Variants of an antibody Fv against a CDGSH zinc finger protein

The target was a bacterial iron-binding zinc finger CDGSH type domain-containing protein: MDKTVVKCFKNGPYEIQGEVEITDANGKKVSKDGTGTYHLCRCGGSSKKPFCDGTHSRIQFKSE

The starting Fv, with VH and VL each numbered sequentially, was: VH: EVQLVQSGAEVKKPGSSVKVSCKASGYTSKYYSVSWVRQAPGQGLEWMGEIFPSFGKLYYAQKFQGRVTITADESTSTAYMELSSLRSEDTAVYYCARAYIFAEEDTYYWGQGTLVTVSS VL: NFMLTQPHSVSESPGKTVTISCTRSSGSITSRDVQWYQQRPGSAPTTVIYRSSERPSGVPDRFSGSIDSSSNSASLTISGLKTEDEADYYCQSLDDNYTSFVFGGGTKLTVL

Here is the predicted structure of the unmutated complex.
């Protein structure tokens, strides 16, 4: 069986392919069932953390 | 290959509005931005605003705040720019420029341009 | 915010090298990536340099971009000039808030 893959986009977010549950610091679920693919903030600038909101592109974030 | 096709040239009277469309075809992703840039005859490039449809983000240049409205229809892969209260100095070629924000290259694909002429 | 200043025009012979400067009026040129666009007459702009020094696929390696922090400027360098390089060239960066594009005034390159 294939492992769950987390892809680090060059200069961009983390991508998770698969059904996962994502919770906030208080344990409240913030993911929606059936989404299938998630983009998580890597640049630290998203206004809707933990999810990417495109800020990495705007601030010209750099990472492999 | 991504291609952007803009709506045709328009002749407008002062005080009216214009709405320019920009349709993408070829490879598309829902994670994109569209910038609008205009160029008056013999002049340089002037940025008007940018929309990030999938993230609900919209930016306007201060000069155009209150006169420009930028929207996107993701079902047709089409972005729109509407400029109201037109004046003769709004005569320009209007370009759309689309970038894909998870792409390896941080480049824009440009439409062919739409000439808007404002004359009395 | 700031302005990006380019020479109005530059010219050079085929086969030679030309450098087009883009000087930032306030704040550091290094604080923002600089893009370069080529616009041939009657055509839309196309990107020739992004992230200050990167070339998109299809752009010849004779195009290069650089930053000089001591002069607070970016430069586009075109070596082995060809007549097809005759165009207007614009530098561009984001403003201090990462919101608006700031374009240079453009440089007309003539290849004599």
């Amino acid at each position: 069986m294939d492992k769950t893959v987390v892809k680090c986009f060059k200069n961009g977010p983390y991508e998770i392919q698969g059904e996962v549950e994502i919770t906030d610091a208080n344990g409240k679920k913030v993911s929606k069932d059936g989404t299938g693919t998630y983009h998580l903030c890597r640049c630290g600038g998203s206004s809707k953390k933990p999810f990417c909101d495109g800020t990495h592109s705007r601030i010209q974030f750099k990472s492999e | 290959e991504v291609q952007l096709v803009q709506s045709g040239a328009e002749v407008k009277k002062p005080g009216s509005s214009v709405k320019v469309s920009c349709k993408a075809s070829g490879y598309t992703s829902k994670y994109y931005s569209v910038s609008w840039v205009r160029q008056a005859p013999g002049q340089g490039l002037e940025w008007m605003g940018e929309i990030f449809p999938s993230f609900g983000k919209l930016y306007y240049a201060q000069k155009f705040q209150g006169r420009v409205t930028i929207t996107a229809d993701e079902s047709t892969s089409t972005a729109y720019m509407e400029l109201s209260s037109l004046r003769s100095e709004d005569t320009a070629v209007y370009y759309c420029a689309r970038a894909y924000i998870f792409a390896e290259e941080d480049t824009y694909y440009w439409g062919q341009g739409t000439l808007v002429t404002v004359s009395s | 915010n700031f302005m990006l200043t380019q020479p109005h025009s530059v010219s050079e012979s085929p086969g030679k090298t030309v450098t087009i400067s883009c000087t930032r009026s306030s704040g550091s040129i290094t604080s923002r990536d600089v893009q370069w666009y080529q616009q041939r007459p009657g055509s839309a702009p196309t990107t020739v340099i992004y992230r200050s020094s990167e070339r998109p696929s299809g752009v010849p390696d004779r195009f290069s971009g650089s930053i000089d922090s001591s002069s607070n400027s970016a430069s586009l360098t075109i070596s082995g000039l060809k007549t097809e390089d005759e165009a207007d060239y614009y530098c561009q960066s984001l403003d201090d808030n990462y919101t608006s594009f700031v374009f240079g005034g453009g440089t007309k390159l003539t290849v004599l």

All structures and outcomes here were computed by prediction, and none was measured in an experiment.

Consider VH D106L, which improved predicted binding over the starting design. The aspartate, in CDR-H3, had made no consistent contact, whereas leucine lay against Ser57 in the target's short helix. An idle charge had probably become useful packing surface, although VH Phe102 lost touch with target Cys52 and VL Leu94 with target Gln60. The change was carried forward.

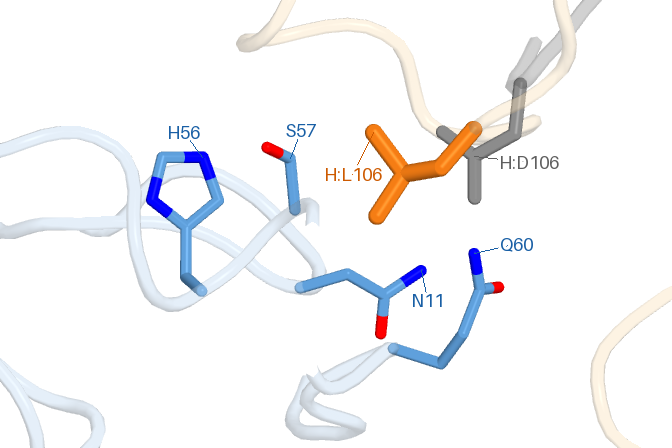
VH D106L, with the old side chain in gray, the new one in orange, and target Asn11, His56, Ser57 and Gln60 in blue. In every panel, a dashed line is a polar contact in that particular model; the text counts only contacts that most of the models share.

VH F55H seemed to hurt binding in the prediction. This CDR-H2 phenylalanine had covered Cys52, Asp53 and Gly54 in a target loop, while its backbone hydrogen-bonded to target Lys48. The histidine variant could not be placed reliably, so I could only infer that a smaller, more polar ring suited that surface less well.

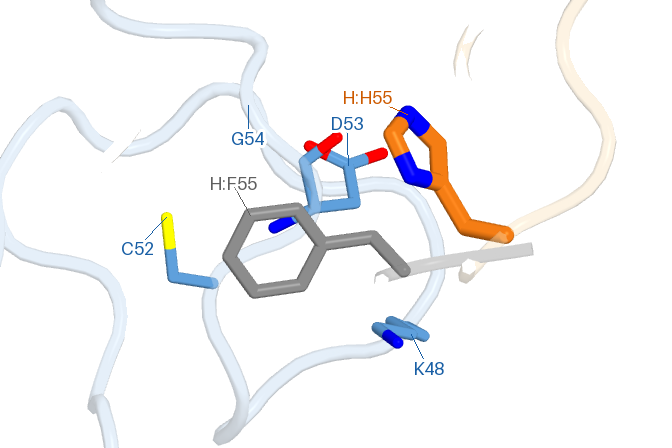
VH F55H beside target Lys48, Cys52, Asp53 and Gly54.

The binder carrying VH F55I was predicted to underperform the best design so far. It too gave no dependable pose. Since isoleucine is nonpolar, hydrophobicity alone was apparently insufficient, and the loop may have preferred a broad, flat face. Phenylalanine stayed.

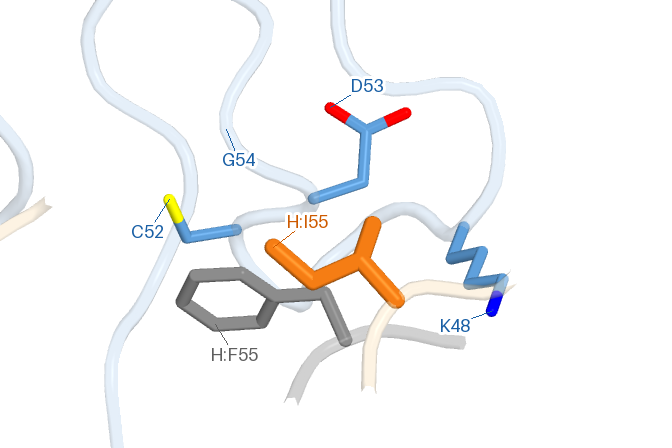
VH F55I near target Lys48 and Cys52 to Gly54.

Next to the best design so far, the VH F52M + VL T99D variant was expected to bind about equally well. Methionine in CDR-H2 preserved the phenylalanine's contact with target Arg58, though not with Gly54. VL position 99, in CDR-L3, hydrogen-bonded to that arginine through its backbone, which aspartate supplied just as threonine had. Neither change was kept.

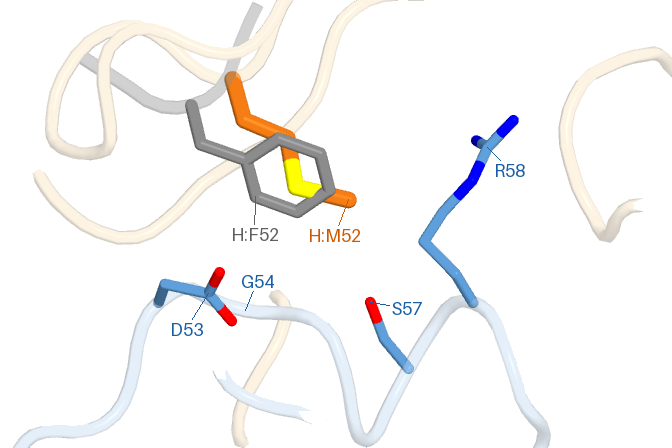
VH F52M with target Asp53, Gly54, Ser57 and Arg58.

VL R51L rendered the Fv a weaker predicted binder. The CDR-L2 arginine had rested against target Asn11 and Gln60 and hydrogen-bonded to the backbone of Gln60 and Phe61. A leucine side chain cannot donate such bonds, a plausible cause, though the variant's placement was too uncertain to confirm it. Arginine was retained.

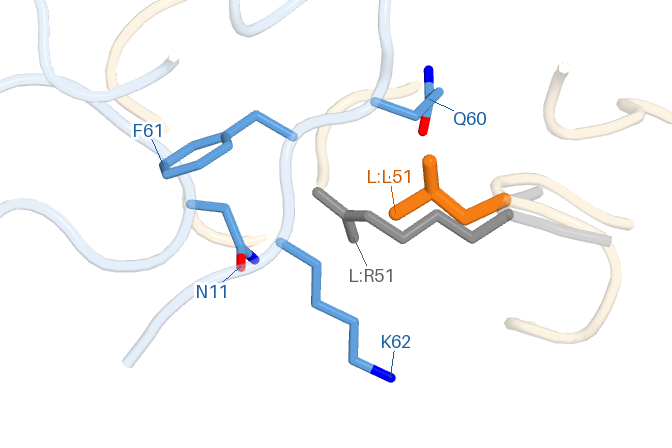
VL R51L laid onto the earlier design's pose, with target Asn11, Gln60, Phe61 and Lys62.

Take VH F52M alone, which left predicted binding much as it was. Methionine touched target Gly54 and Arg58, as phenylalanine had, suggesting that this site needed nonpolar bulk but no ring. With nothing gained, it was set aside.

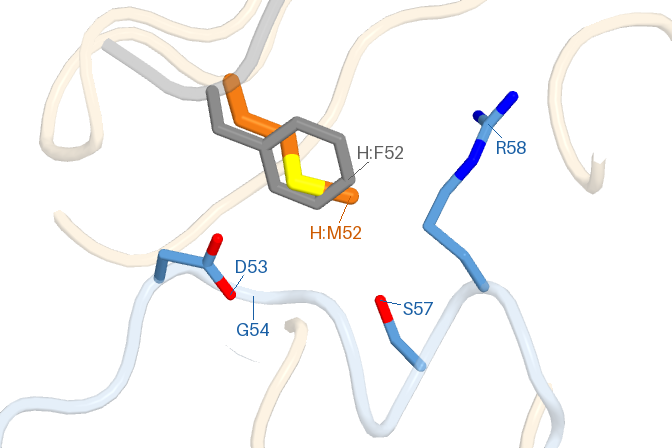
VH F52M alone, near target Gly54 and Arg58.

VL L94Q appeared to harm modelled binding. Leucine in CDR-L3 had lain against both Arg58 and Ile59 of the target helix. Glutamine stayed on Arg58 and added a hydrogen bond to its backbone, but gave up Ile59. The new bond presumably did not repay the lost hydrophobic contact, and leucine stayed.

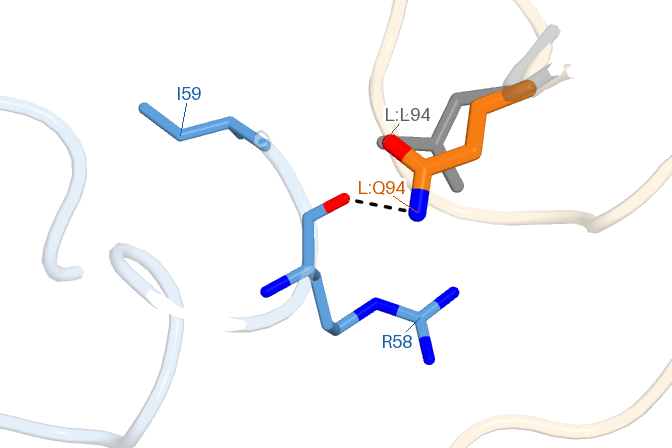
VL L94Q beside target Arg58 and Ile59.

With VH F102Q, the binder fell far short of the best design so far in predicted binding. This CDR-H3 phenylalanine had nestled among target Phe9, Pro13, His39 and His56, where strand residues meet the helix. No trustworthy pose emerged with glutamine. A polar amide was probably a poor partner for that cluster of rings, and the change was dropped.

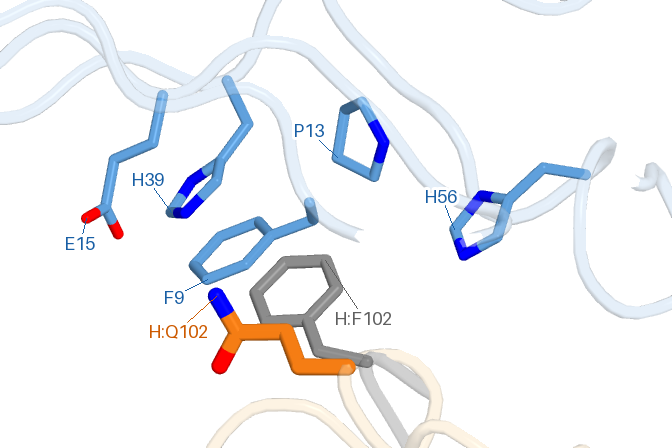
VH F102Q among target Phe9, Pro13, Glu15, His39 and His56.

Compared with the best design so far, the VL D33P variant was predicted to bind far better. Aspartate in CDR-L1 had touched only target Gln60 in that design, while proline reached Ile59 as well. Elsewhere, VH Lys57 gained contact with target Lys48 and VL Tyr50 with target Gln60, and VL Arg51 traded target Asn11 for Lys62. Proline likely offered the isoleucine a better surface than a carboxylate could, and it may also have stiffened the loop. It was carried forward with VH D106L.

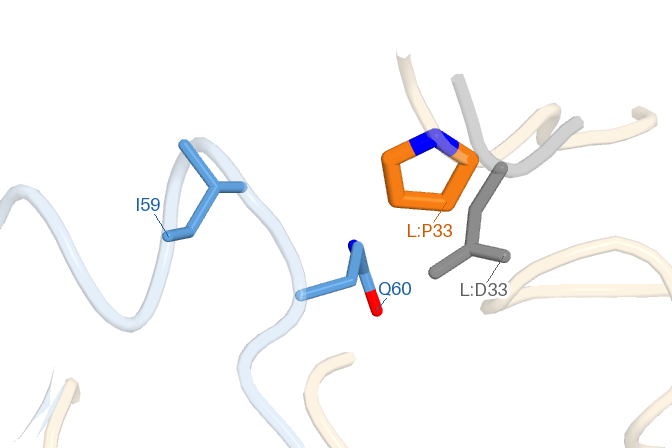
VL D33P next to target Ile59 and Gln60.

VH F102L made the predicted binding neither appreciably stronger nor weaker. Leucine held on to target Phe9, Pro13 and His39 but not His56. VH Phe55 also slipped off target Gly54, and VL Leu94 off target Ile59. Set beside the glutamine result, this suggested that hydrophobic bulk mattered more here than aromaticity. Phenylalanine remained.

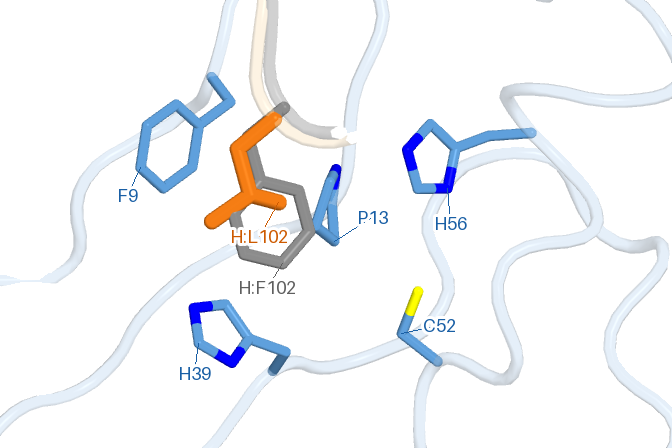
VH F102L with target Phe9, Pro13, His39, Cys52 and His56.

Consider VL Y50Q, which left computed binding essentially alone. The framework tyrosine had leaned on target Gln60, which glutamine only grazed, while neighbouring VL Arg51 regained target Asn11. The tyrosine's contact therefore looked dispensable, but the change was not adopted.

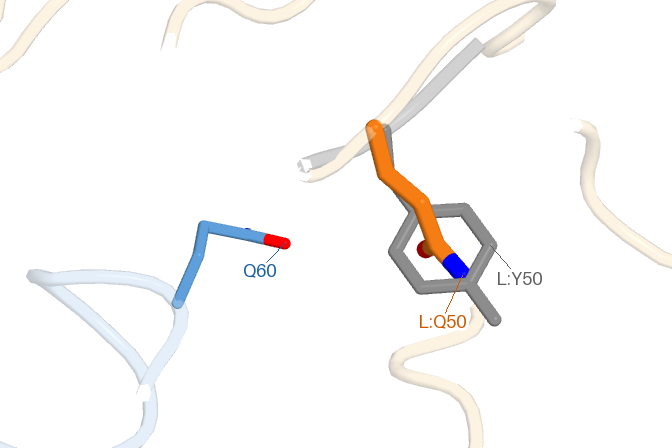
VL Y50Q near target Gln60.

VL F101Q seemed to weaken predicted binding. The CDR-L3 phenylalanine had pressed against target Arg58, and glutamine scarcely reached it. Aromatic rings pack well against arginine, and losing that support probably outweighed the contact VL Arg51 again made with target Asn11. The phenylalanine was kept.

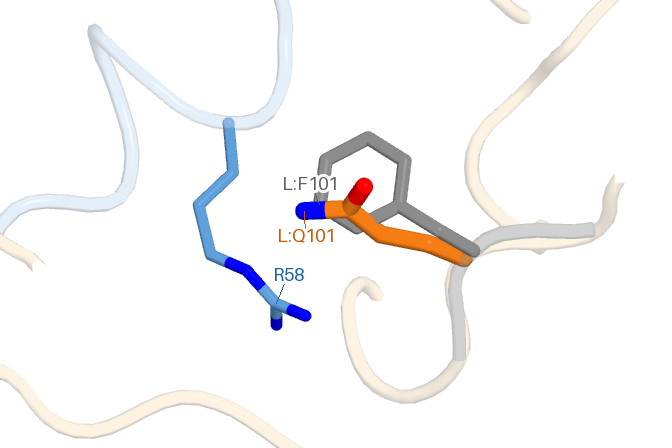
VL F101Q beside target Arg58.

The binder carrying VH F55I + VH G56Y trailed the best design so far in modelled binding. Isoleucine kept the backbone hydrogen bond to target Lys48 and the contact with Asp53, but left Cys52 and Gly54. Tyrosine, like the glycine before it, hardly met Lys48. VH Lys57 also lost target Lys48, and VH Ile101 lost target Ser57. Since VH F55I had already fared worse alone, it could account for the decline, leaving the tyrosine's effect unclear. Both were dropped.

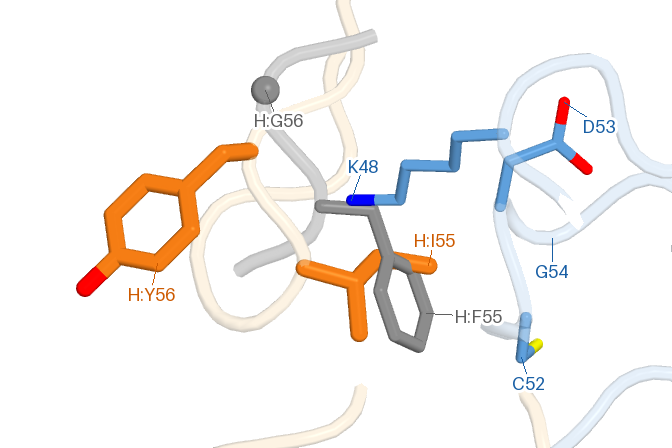
VH F55I + VH G56Y with target Lys48, Cys52, Asp53 and Gly54.

Next to the best design so far, the VH E104D variant was predicted to bind about as well. The shorter CDR-H3 side chain lost glutamate's salt bridge to target Lys10, but still lay against that lysine and kept its backbone hydrogen bond to target Asn11. VL Leu94 lost target Ile59. The salt bridge apparently added little, and the change was not taken up.

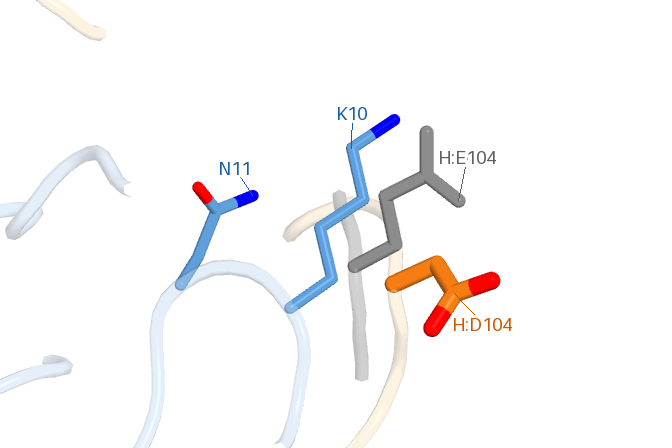
VH E104D near target Lys10 and Asn11.

VH F55L + VH L106R lowered the binder's predicted affinity. Leucine, like isoleucine, retained target Lys48 and Asp53 but surrendered Cys52 and Gly54. Arginine preserved the packing of VH Leu106 on target Ser57 and Gln60 and added hydrogen bonds to both, while VH Ile101 lost Ser57. I suspected the missing ring, given the other replacements of VH Phe55, but neither change was tested alone. Neither was kept.

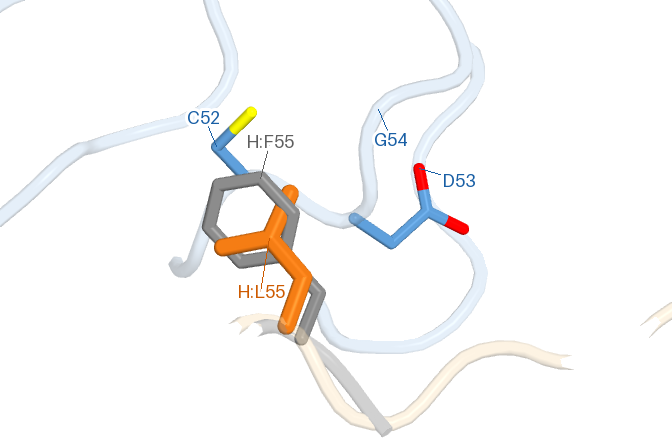
VH F55L beside target Cys52, Asp53 and Gly54.

Take VH Y100D + VH F102L, which made little difference to predicted binding. The CDR-H3 tyrosine had only brushed target Phe9, and aspartate made no lasting contact, so there was probably little to lose. Leucine behaved as it had alone, keeping target Phe9, Pro13 and His39 and releasing His56. The pair was left behind.

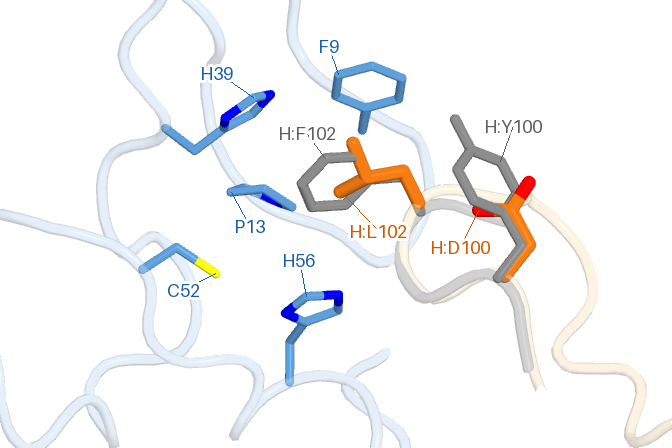
VH Y100D + VH F102L with target Phe9, Pro13, His39, Cys52 and His56.

VH F52I + VH L106I seemed to help computed binding. Each isoleucine touched less than its predecessor: VH Ile52 kept target Gly54 but lost Arg58, and VH Ile106 kept target Gln60 but lost Ser57. However, VH Glu50 now packed against target Arg58, and VH Lys57 left target Lys48 and formed a salt bridge with Asp53. VL Tyr50 lost target Gln60. The pair may have let nearby charged residues settle more favorably, though neither change could be credited separately. Both were carried forward.

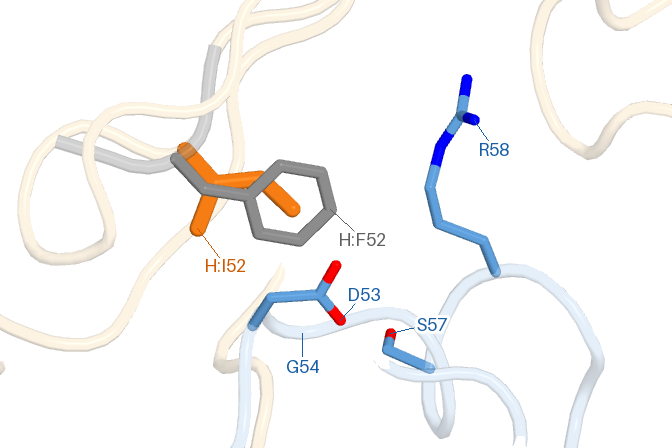
VH F52I near target Asp53, Gly54, Ser57 and Arg58.

With VL R51W, predicted binding fell far below that of the best design so far. Tryptophan maintained the contacts with target Gln60 and Lys62 and added Asn11, but lacked arginine's hydrogen bond to the backbone of target Phe61. VL Pro33 also came off target Ile59. Together with the leucine result, this suggested that bulk could not replace arginine's reach and hydrogen bonding. The change was rejected.

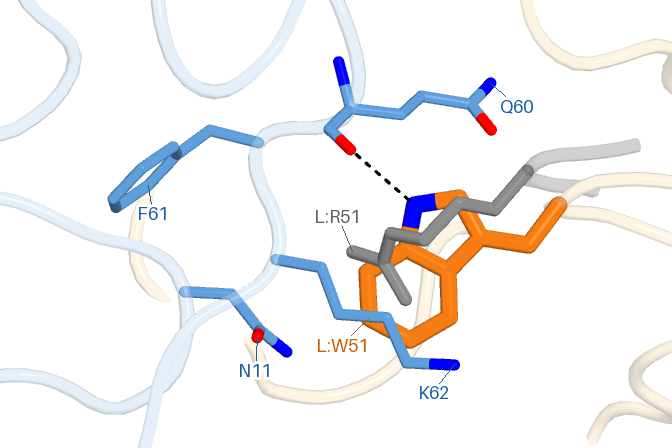
VL R51W with target Asn11, Gln60, Phe61 and Lys62.

The best design overall carried VH F52I + VH D106I + VL D33P and was predicted, with a confidently modelled interface, to bind far better than the start: VH: EVQLVQSGAEVKKPGSSVKVSCKASGYTSKYYSVSWVRQAPGQGLEWMGEIIPSFGKLYYAQKFQGRVTITADESTSTAYMELSSLRSEDTAVYYCARAYIFAEEITYYWGQGTLVTVSS VL: NFMLTQPHSVSESPGKTVTISCTRSSGSITSRPVQWYQQRPGSAPTTVIYRSSERPSGVPDRFSGSIDSSSNSASLTISGLKTEDEADYYCQSLDDNYTSFVFGGGTKLTVL

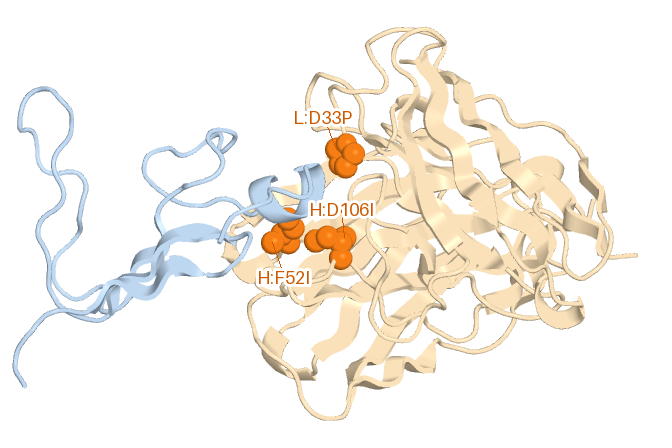
The whole final complex, with the target in pale blue, the binder in pale orange, and side chains that differ from the start as orange spheres.

The predictions favored a binder that surrounded the target's short helix and its flanking loops with nonpolar side chains, supported by well-placed polar ones. At VH 55 they favored phenylalanine over target Cys52 to Gly54, since every variant with histidine, isoleucine or leucine there fared worse. At VH 102 they favored a large hydrophobic residue, phenylalanine or leucine, against target Phe9, Pro13 and His39. Along target Arg58 to Gln60 they preferred VL Phe101, VL Leu94 and VL Pro33, with an aliphatic residue at VH 106, best as isoleucine paired with VH Ile52. The clearest polar preference was VL Arg51, bonded to the backbone of target Gln60 and Phe61. Salt bridges from VH Glu50, VH Lys57 and VL Glu54 to target Arg58, Asp53 and Lys62, respectively, were present in the final model but never tested directly.

The predictions argued against glutamine at VH 102, VL 94 or VL 101, aspartate at VH 106 or VL 33, and leucine or tryptophan at VL 51. They were more forgiving of the changes tried at VH 52, 100 and 104 and at VL 50 and 99.